# Fitting a nanobody to an mRNA interferase

How does one small protein satisfy a surface that is greasy in one place and charged in the next? That is the problem posed by this site on an mRNA interferase from a Gammaproteobacteria bacterium. Hydrophobic side chains that favor burial lie among arginines and polar groups that need partners once water is pushed aside.

Target: MVENAISQQLDYGGIYLVRFDPAKGAEVGKQRPAIVLQSSSMLKAGVPTVLVCPLTSQMRPELEIIRVEIPSRDSLAQCSYAMVEHIRSISVRRITHRKLAQISQTEHSQLRDKVLIVMGFDV

Starting nanobody: QVKLEESGGGLVQAGGSLRLSCAASGSTSGINLMGWFRQAPGKEREFVADINIGNGKTYYADSVKGRFTIYRDNYKNTVYLQMNSLKPEDTAVYYCNAWDAKTWALYWGQGTQVTVSS

Folding the sequences together gives this model.
């Protein structure tokens, strides 16, 4: 399965370009960086869809408590913010490029904490 | 808008060499990643190589490491792919792409055909 092969090449916590919006007309749409948050065991098993957390370059102070800052690194050229409330499942076919960057262990812990807050868990 | 123009494709014997060029024009100041993908008939498009415009770091697919070299001409907004030791399995349409890290726009060229005869 083509989707299984794509999934098996993905890394948990890897940052990839993802096409969220459908392409219109002759122009290819934007490719937004997003963090893969699908467990490594599921990725290795091969799955057609994966959970991702999209990034934004725009800081919104009113949302800071549920954002995780991802400083620039590797092929991620500018400081970005993980939008935890926008975590969603996407087809692995929406990922076309190699891994741009990887989240740190600290950033992973921050993401976990923000997910718990957004989902209404006491922390 | 950014426009990408590929050139340098053609027919070449196995073992030969070609150099592909991709010239970017328009609003290019935010472009930080440029590179090449290829697609053979009946196959999925695959990554070949890219270069980080800011720091010059290059990345290659395993199938082309040691044979292909990507580099940039800083004065011309042009990226080159030097393809040596070409094999029939390198036959494909080669597409240039560019990603603008500020706007997140992704641009593709029209493609250039590379045909490697045995």
């Amino acid at each position: 399965m083509v989707e299984n092969a794509i999934s098996q090449q993905l890394d948990y916590g890897g940052i990839y370009l993802v096409r969220f919006d459908p392409a219109k007309g002759a122009e290819v749409g934007k490719q937004r960086p997003a963090i893969v948050l699908q467990s490594s065991s599921m990725l290795k098993a091969g799955v057609p869809t994966v959970l991702v957390c999209p990034l934004t370059s725009q800081m919104r102070p009113e949302l800071e408590i549920i954002r995780v800052e991802i400083p620039s690194r590797d092929s991620l050229a500018q400081c970005s913010y993980a939008m935890v409330e926008h975590i969603r499942s996407i087809s692995v076919r929406r990922i076309t490029h190699r891994k741009l960057a990887q989240i740190s262990q600290t950033e992973h812990s921050q993401l976990r904490d923000k997910v718990l807050i957004v989902m209404g868990f006491d922390v | 808008q950014v426009k990408l123009e590929e050139s340098g494709g053609g027919l070449v014997q196995a073992g030969g060499s070609l150099r592909l060029s991709c010239a970017a024009s328009g609003s290019t100041s935010g472009i930080n990643l440029m590179g090449w993908f290829r697609q053979a008939p009946g196959k999925e498009r695959e990554f070949v190589a890219d270069i980080n415009i800011g720091n010059g770091k290059t990345y290659y697919a395993d199938s082309v490491k040691g044979r292909f070299t990507i580099y940039r001409d800083n004065y011309k907004n042009t990226v080159y792919l030097q393809m040596n030791s070409l094999k029939p399995e390198d036959t494909a349409v080669y597409y240039c792409n560019a990603w603008d890290a500020k706007t997140w726009a992704l641009y593709w060229g029209q493609g250039t055909q590379v045909t490697v005869s045995s």

All structures and outcomes here are computed predictions, not measurements. Numbering runs sequentially along each chain rather than following an antibody scheme, and edits always refer to the binder.

At the start, the binder's CDR3 loop lays W99 against target L17, P33 and L100, and W104 against target R32, P33, L55, T56 and S57. Binder F47, D50 and Y59 gather around target R98, while binder E44 pairs with target R93. Each mutant is built from the current lead, initially this design, and compared with it.

## 1. N32I+A105L

Problem: What does N32I+A105L do to predicted affinity?

Solution: It lowers it. In the lead, CDR1's N32 rests on target A77, and CDR3's A105 only grazes target K30. Both edits add hydrophobic bulk, but the mutant has no reliable pose to show which is responsible.

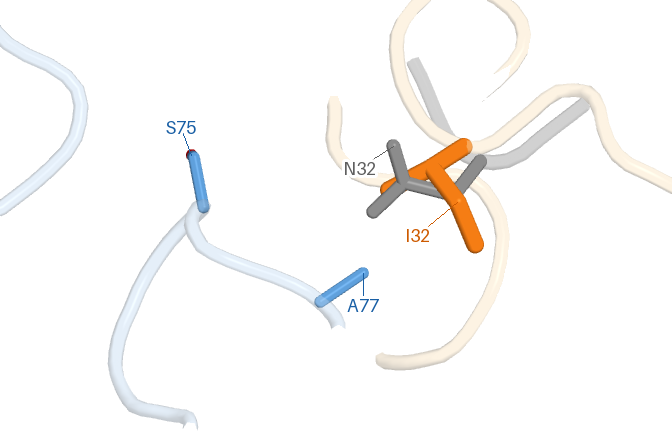
N32I near target S75 and A77, with the old side chain gray, the new one orange and target residues blue. In every panel, a dashed line is a polar contact in that particular model; a bond that most other predictions lack is treated as absent in the text.

## 2. Y59T+W104F

Problem: How does Y59T+W104F rate as a modification?

Solution: Most likely very harmful to predicted binding. CDR2's Y59 lies against target R98, and W104 spreads across the target from R32 and P33 to L55, T56 and S57. Removing one ring and shrinking the other plausibly costs packing, and no convincing pose remains.

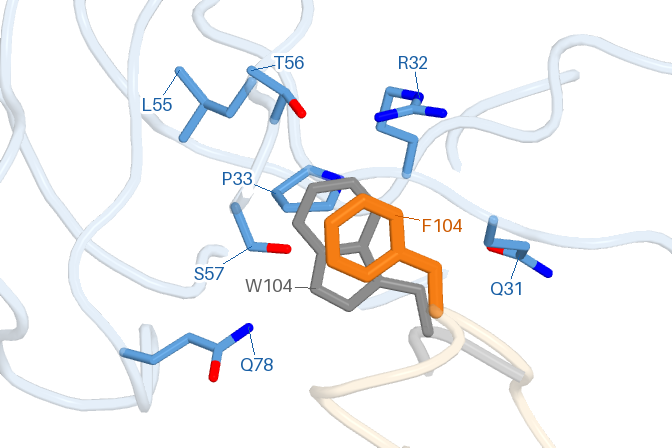
W104F with target R32, P33, L55, T56 and S57.

## 3. N32P+D50T+Y59D+L106E

Problem: Does N32P+D50T+Y59D+L106E tend to improve or spoil modelled binding?

Solution: It tends to spoil it, badly, leaving the pose uncertain. Target R98 can no longer have its salt bridge with binder D50 or the ring of Y59. L106E puts a charge where leucine meets target Q31 and H97, and proline constrains CDR1. Any of these could contribute.

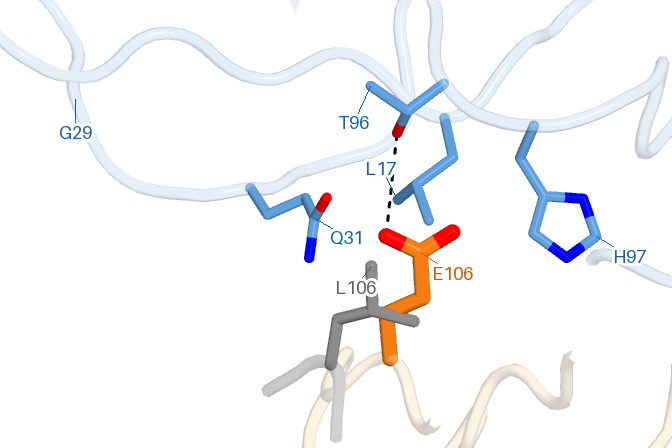
L106E with target L17, Q31 and H97.

## 4. Y59F+L106V

Problem: In the prediction, does Y59F+L106V help, hurt or make no difference?

Solution: It makes little difference, and the lead stays. F59 still lies on target R98, suggesting that the tyrosine hydroxyl is dispensable. V106 keeps target Q31, loses H97 and gains a backbone hydrogen bond with target G29, perhaps an even trade.

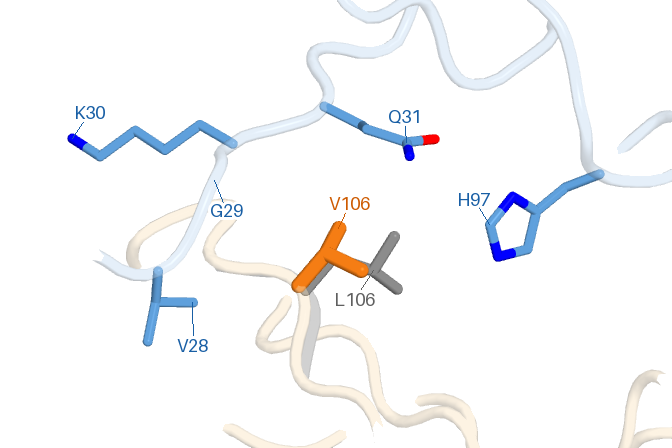
L106V with target G29, Q31 and H97.

## 5. S29D+N32Q+W99R+W104F

Problem: Is S29D+N32Q+W99R+W104F neutral for predicted binding?

Solution: No, it is detrimental, and the pose is unresolved. Binder S29 has no steady contact to lose, and N32Q only lengthens an amide. The likelier trouble is in CDR3, where arginine replaces the ring on hydrophobic target L17, P33 and L100 while W104 shrinks.

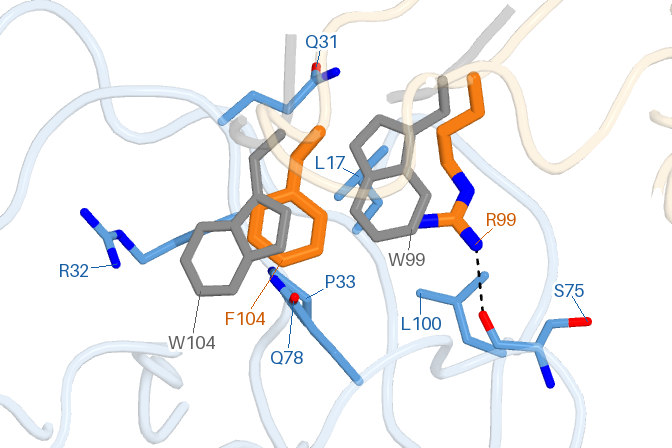
W104F and W99R with target L17, R32, P33 and L100.

## 6. W99G+A101R+W104Y+A105E

Problem: Is predicted binding lost with W99G+A101R+W104Y+A105E?

Solution: Yes, it declines steeply, with no dependable pose. Both tryptophans that share target P33 are replaced, probably stripping much of the loop's packing. Charges also arrive at 101, whose backbone bonds to target Q78 in the lead, and at 105, beside target K30.

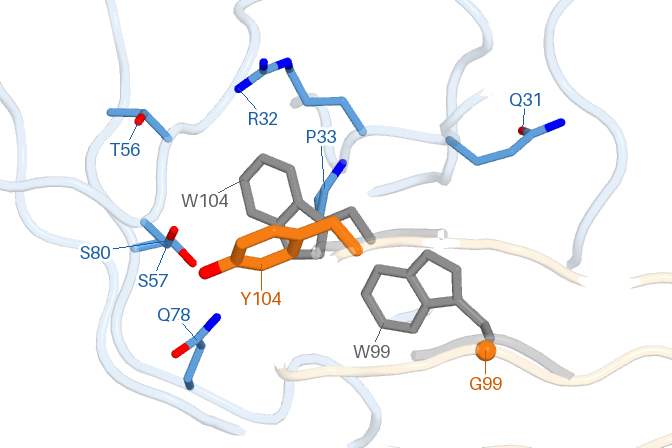
W104Y and W99G, overlaid on the earlier design's pose, with target Q31, R32, P33 and T56.

## 7. K102Q+T103D+W104M+L106Q

Problem: What happens to expected affinity with K102Q+T103D+W104M+L106Q?

Solution: It drops sharply, and the binder cannot be placed with confidence. K102 and T103 merely brush target Q78 and K30, respectively. Suspicion falls more on W104M, which trades a broad ring for a flexible chain, and L106Q, which makes a hydrophobic side chain polar.

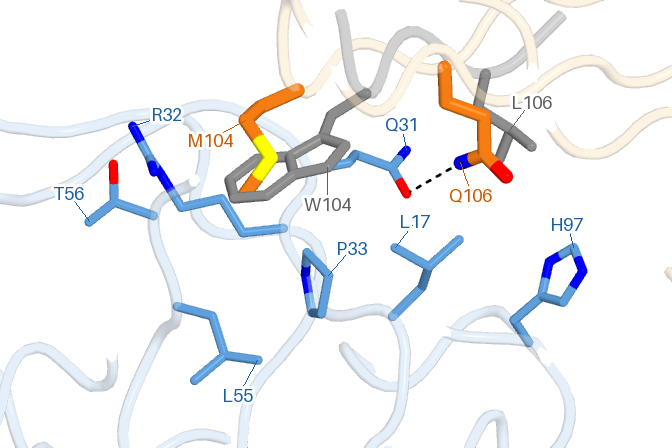
W104M and L106Q with target Q31, R32, P33, L55 and H97.

## 8. N32F+Y59W

Problem: How should we rate N32F+Y59W for predicted binding?

Solution: Neutral, most likely, so the lead is unchanged. F32 keeps target A77 and also reaches S75, while W59 preserves the contact with target R98. Aromatic faces suit arginine's flat, charged tip, but the extra bulk brings no evident gain.

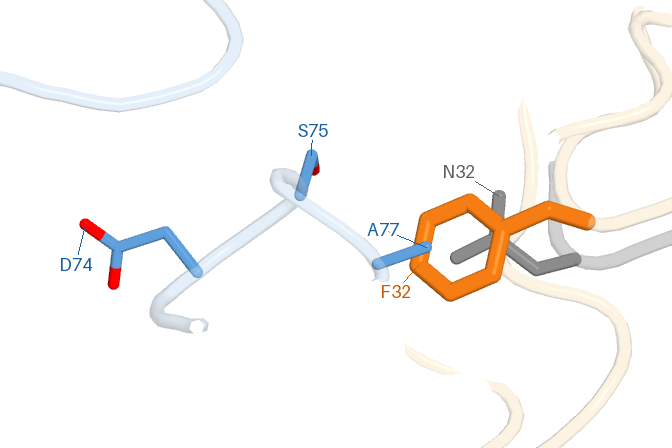
N32F with target D74, S75 and A77.

## 9. A101G+A105L

Problem: Would A101G+A105L be expected to improve or spoil binding?

Solution: It is predicted to improve it greatly, and this mutant becomes the current lead. G101 keeps the backbone hydrogen bond to target Q78, while L105 packs against target G29 and K30, the latter only grazed by alanine. Binder N32 gains a hydrogen bond to the backbone of target S75, L33 settles against S75, and W104 reaches target K30.

Glycine may let the loop seat better. A105L also appears in mutant 1, which loses, so leucine here is no guarantee, and neither edit earns sole credit.

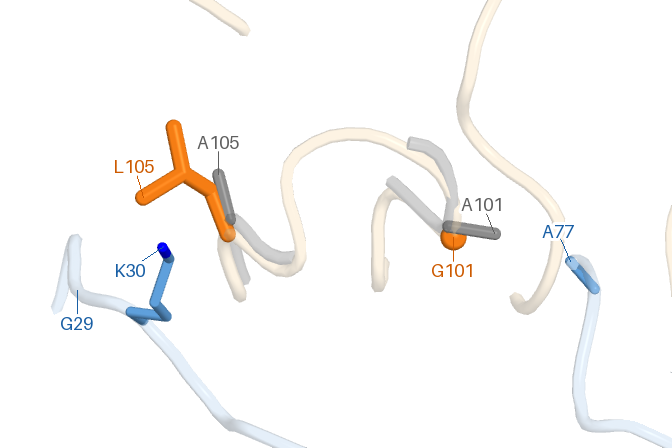
A101G and A105L with target G29, K30 and A77.

## 10. G54D+G101E+K102D+W104F

Problem: Is G54D+G101E+K102D+W104F helpful, hurtful or neutral in the model?

Solution: It hurts severely, and no clear pose emerges. Binder G54 makes no steady contact, but the backbones of G101 and K102 both bond to target Q78. Adjacent acids could disturb that stretch, while phenylalanine offers less surface than W104.

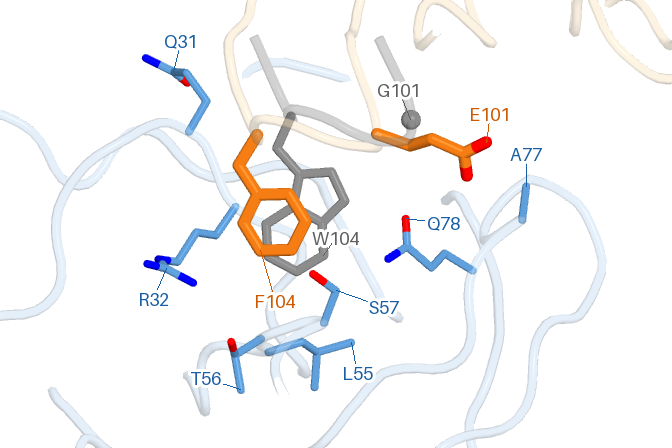
W104F and G101E with target R32, L55, T56 and Q78.

## 11. N32F+L33F+Y59N+N97K

Problem: As far as computed binding goes, is N32F+L33F+Y59N+N97K neutral?

Solution: No, it is strongly detrimental, with no trustworthy pose. N32F is tolerated in mutant 8, but now replaces a residue hydrogen-bonded to target S75, and L33F adds bulk beside it. Y59N removes a ring from target R98, and N97K changes the hydrogen-bond partner of target H97. The causes cannot be separated.

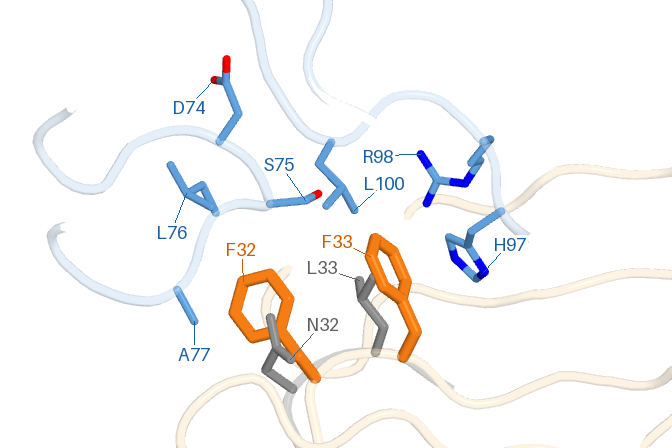
N32F and L33F with target S75, L76, A77 and R98.

## 12. N52D+W99V+T103S+Y107R

Problem: Does N52D+W99V+T103S+Y107R cost any predicted binding?

Solution: No, it gains, and all four edits enter the current lead. The pose shifts. In CDR2, D52 hydrogen-bonds to target S75, whereas N52 bonded to the backbone of target D74. V99 only skims target L17 and H97, but W104 now covers target L17, P33, L76 and L100, apparently filling in for the missing ring.

S103 brushes target Q31, and R107 gives up tyrosine's contact with target V28. Binder K102 packs against target Q78, though G101 loses its bond there and CDR1 loses packing on target S75 and A77. These mixed changes do not clearly explain the gain.

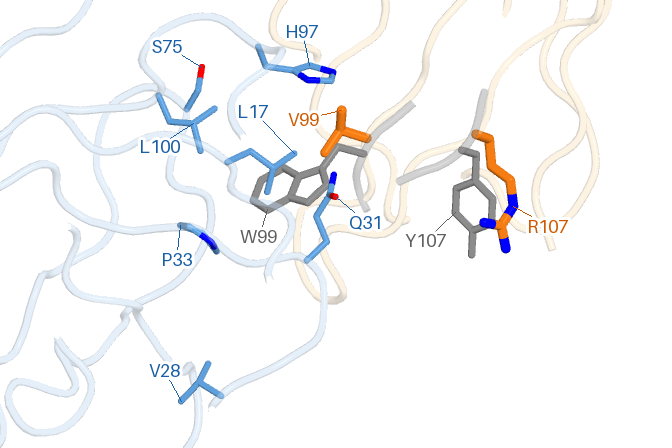
W99V and Y107R with target L17, V28, P33 and L100.

## 13. K102Y+W104Q

Problem: What does K102Y+W104Q do to modelled affinity?

Solution: It lowers it. Y102 keeps the packing on target Q78 and adds a backbone hydrogen bond. Q104 bonds through its backbone to target Q31 and touches R32 and P33, but abandons L17, L76 and L100. Binder D52 also loses target S75. New contacts from binder L33, V99 and L106 seem not to make up for these losses.

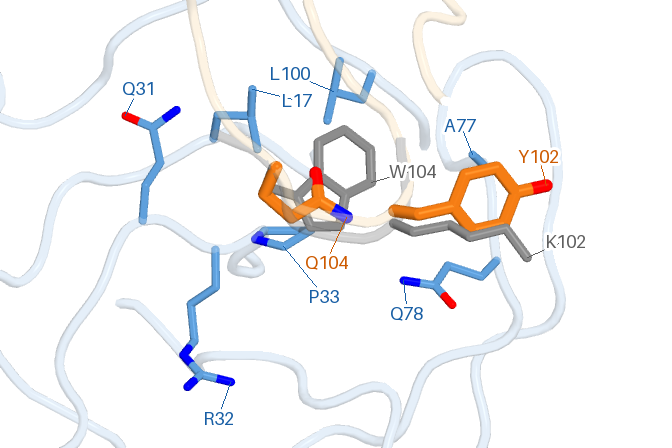
W104Q and K102Y with target L17, R32, P33, Q78 and L100.

## 14. N32P+N97Y+S103K+L106Y

Problem: What rating does N32P+N97Y+S103K+L106Y earn for predicted binding?

Solution: Very harmful, most likely, and its pose is undetermined. N97 and L106 both touch target H97, so two tyrosines may crowd it. Proline also replaces the asparagine bonded to target S75, and lysine adds charge near target Q31.

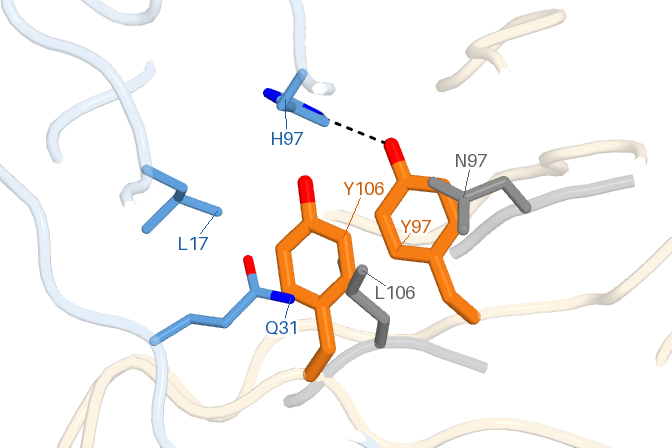
L106Y and N97Y with target L17, Q31 and H97.

## 15. T28I+V99W+K102R+R107Y

Problem: Does T28I+V99W+K102R+R107Y tend to strengthen or weaken predicted binding?

Solution: It tends to strengthen it, making this the current lead. The restored W99 packs on target L17, Q31 and P33, and W104 returns to target R32, L55, T56 and S57. R102 exchanges packing on target Q78 for a backbone hydrogen bond. G101 regains its own bond to Q78, and N32 returns to target A77.

Binder I28 and Y107 make no steady contact. Having two rings share the surface is a plausible benefit, though no edit is isolated.

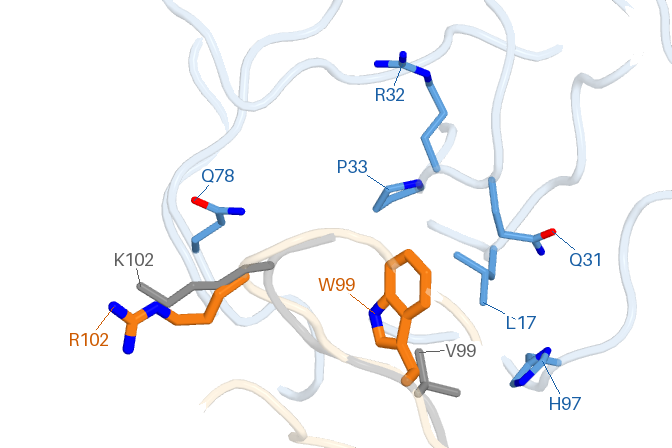
V99W and K102R with target L17, Q31, P33 and Q78.

## 16. L33I+D50E+Y59L+L106D

Problem: Should L33I+D50E+Y59L+L106D help, hurt or be neutral, by prediction?

Solution: It hurts greatly, yielding no credible pose. Binder L33 is only lightly engaged. D50E keeps the charge but lengthens its reach toward target R98, Y59L removes the ring there, and L106D puts an acid where leucine packs on target Q31 and H97. Both patches may suffer.

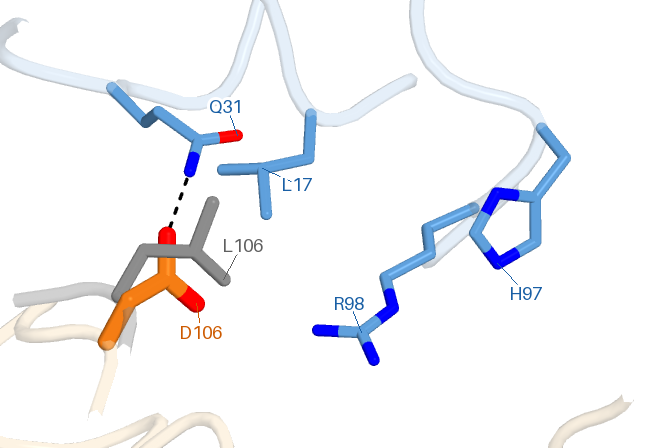
L106D with target L17, Q31, H97 and R98.

## 17. Y59W+N97L+R102E+L106I

Problem: Is Y59W+N97L+R102E+L106I a neutral change in the prediction?

Solution: No, it is very detrimental, and the pose is in doubt. Y59W is tolerated in mutant 8, and L106I is chemically mild. Stronger suspects are N97L, whose side chain cannot hydrogen-bond to target H97, and R102E, which reverses the charge beside target Q78.

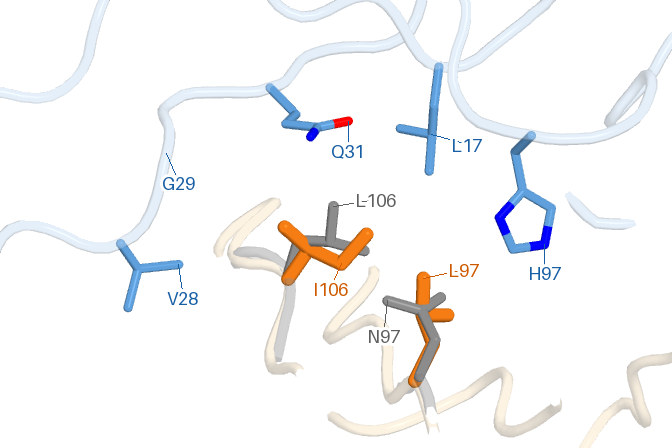
L106I and N97L with target L17, Q31 and H97.

## 18. N32L+L33S+D52K+W104L

Problem: Is modelled binding lost with N32L+L33S+D52K+W104L?

Solution: Yes, it falls heavily, with no firm pose. The first three edits all alter residues touching target S75, including its hydrogen-bond partners N32 and D52. Leucine at 104 is also probably too small to span target R32, P33, L55, T56 and S57.

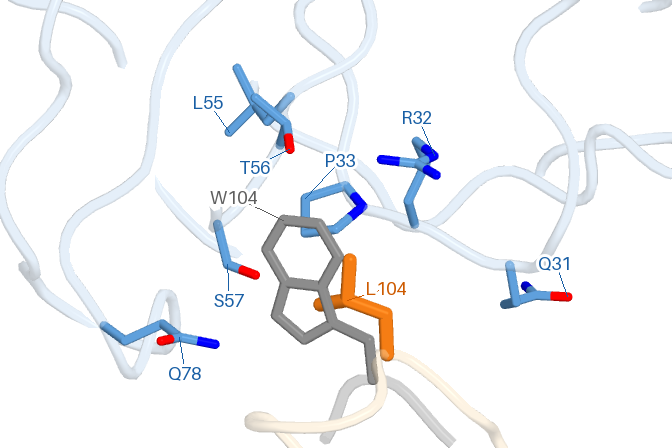
W104L, overlaid on the earlier design's pose, with target R32, P33, L55, T56 and S57.

## What this target wants

Mutant 15 is the best design, with a confident modelled interface and much better predicted binding than the start. Its net edits are T28I+N52D+A101G+K102R+T103S+A105L.

Final nanobody: QVKLEESGGGLVQAGGSLRLSCAASGSISGINLMGWFRQAPGKEREFVADIDIGNGKTYYADSVKGRFTIYRDNYKNTVYLQMNSLKPEDTAVYYCNAWDGRSWLLYWGQGTQVTVSS

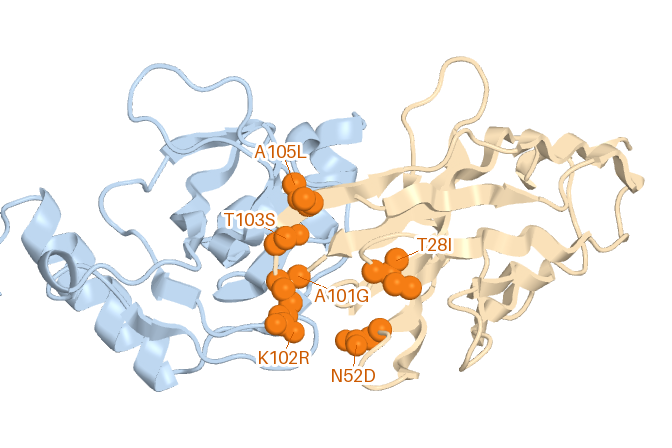
The final complex, with the target pale blue, the binder pale orange and side chains that differ from the start as orange spheres.

The predictions favor large CDR3 rings around target P33. Every mutant replacing binder W104 fares worse, though always alongside other edits. W99 is more negotiable, since valine appears in one improved lead, but the best design has both tryptophans.

At target R98, the predictions favor binder D50 with an aromatic at 59, where tyrosine, phenylalanine and tryptophan can all serve. At target H97, they favor binder N97 for its hydrogen bond, with leucine or valine nearby at 106. Binder N32 and D52 supply hydrogen bonds to target S75. Target Q78 bonds to the binder's backbone at 101 and 102, where the leads carry a small residue followed by a basic one. Glycine at 101 and leucine at 105 bring the largest gain as a pair. Framework E44, F37 and F47 also contact the target but are untested.

The changes to avoid are those recurring in mutants with poorer predictions: replacing W104 or N97, removing the ring at 59, and placing acids at 102 or 106. Because these come bundled with other edits, each is a warning rather than an isolated cause.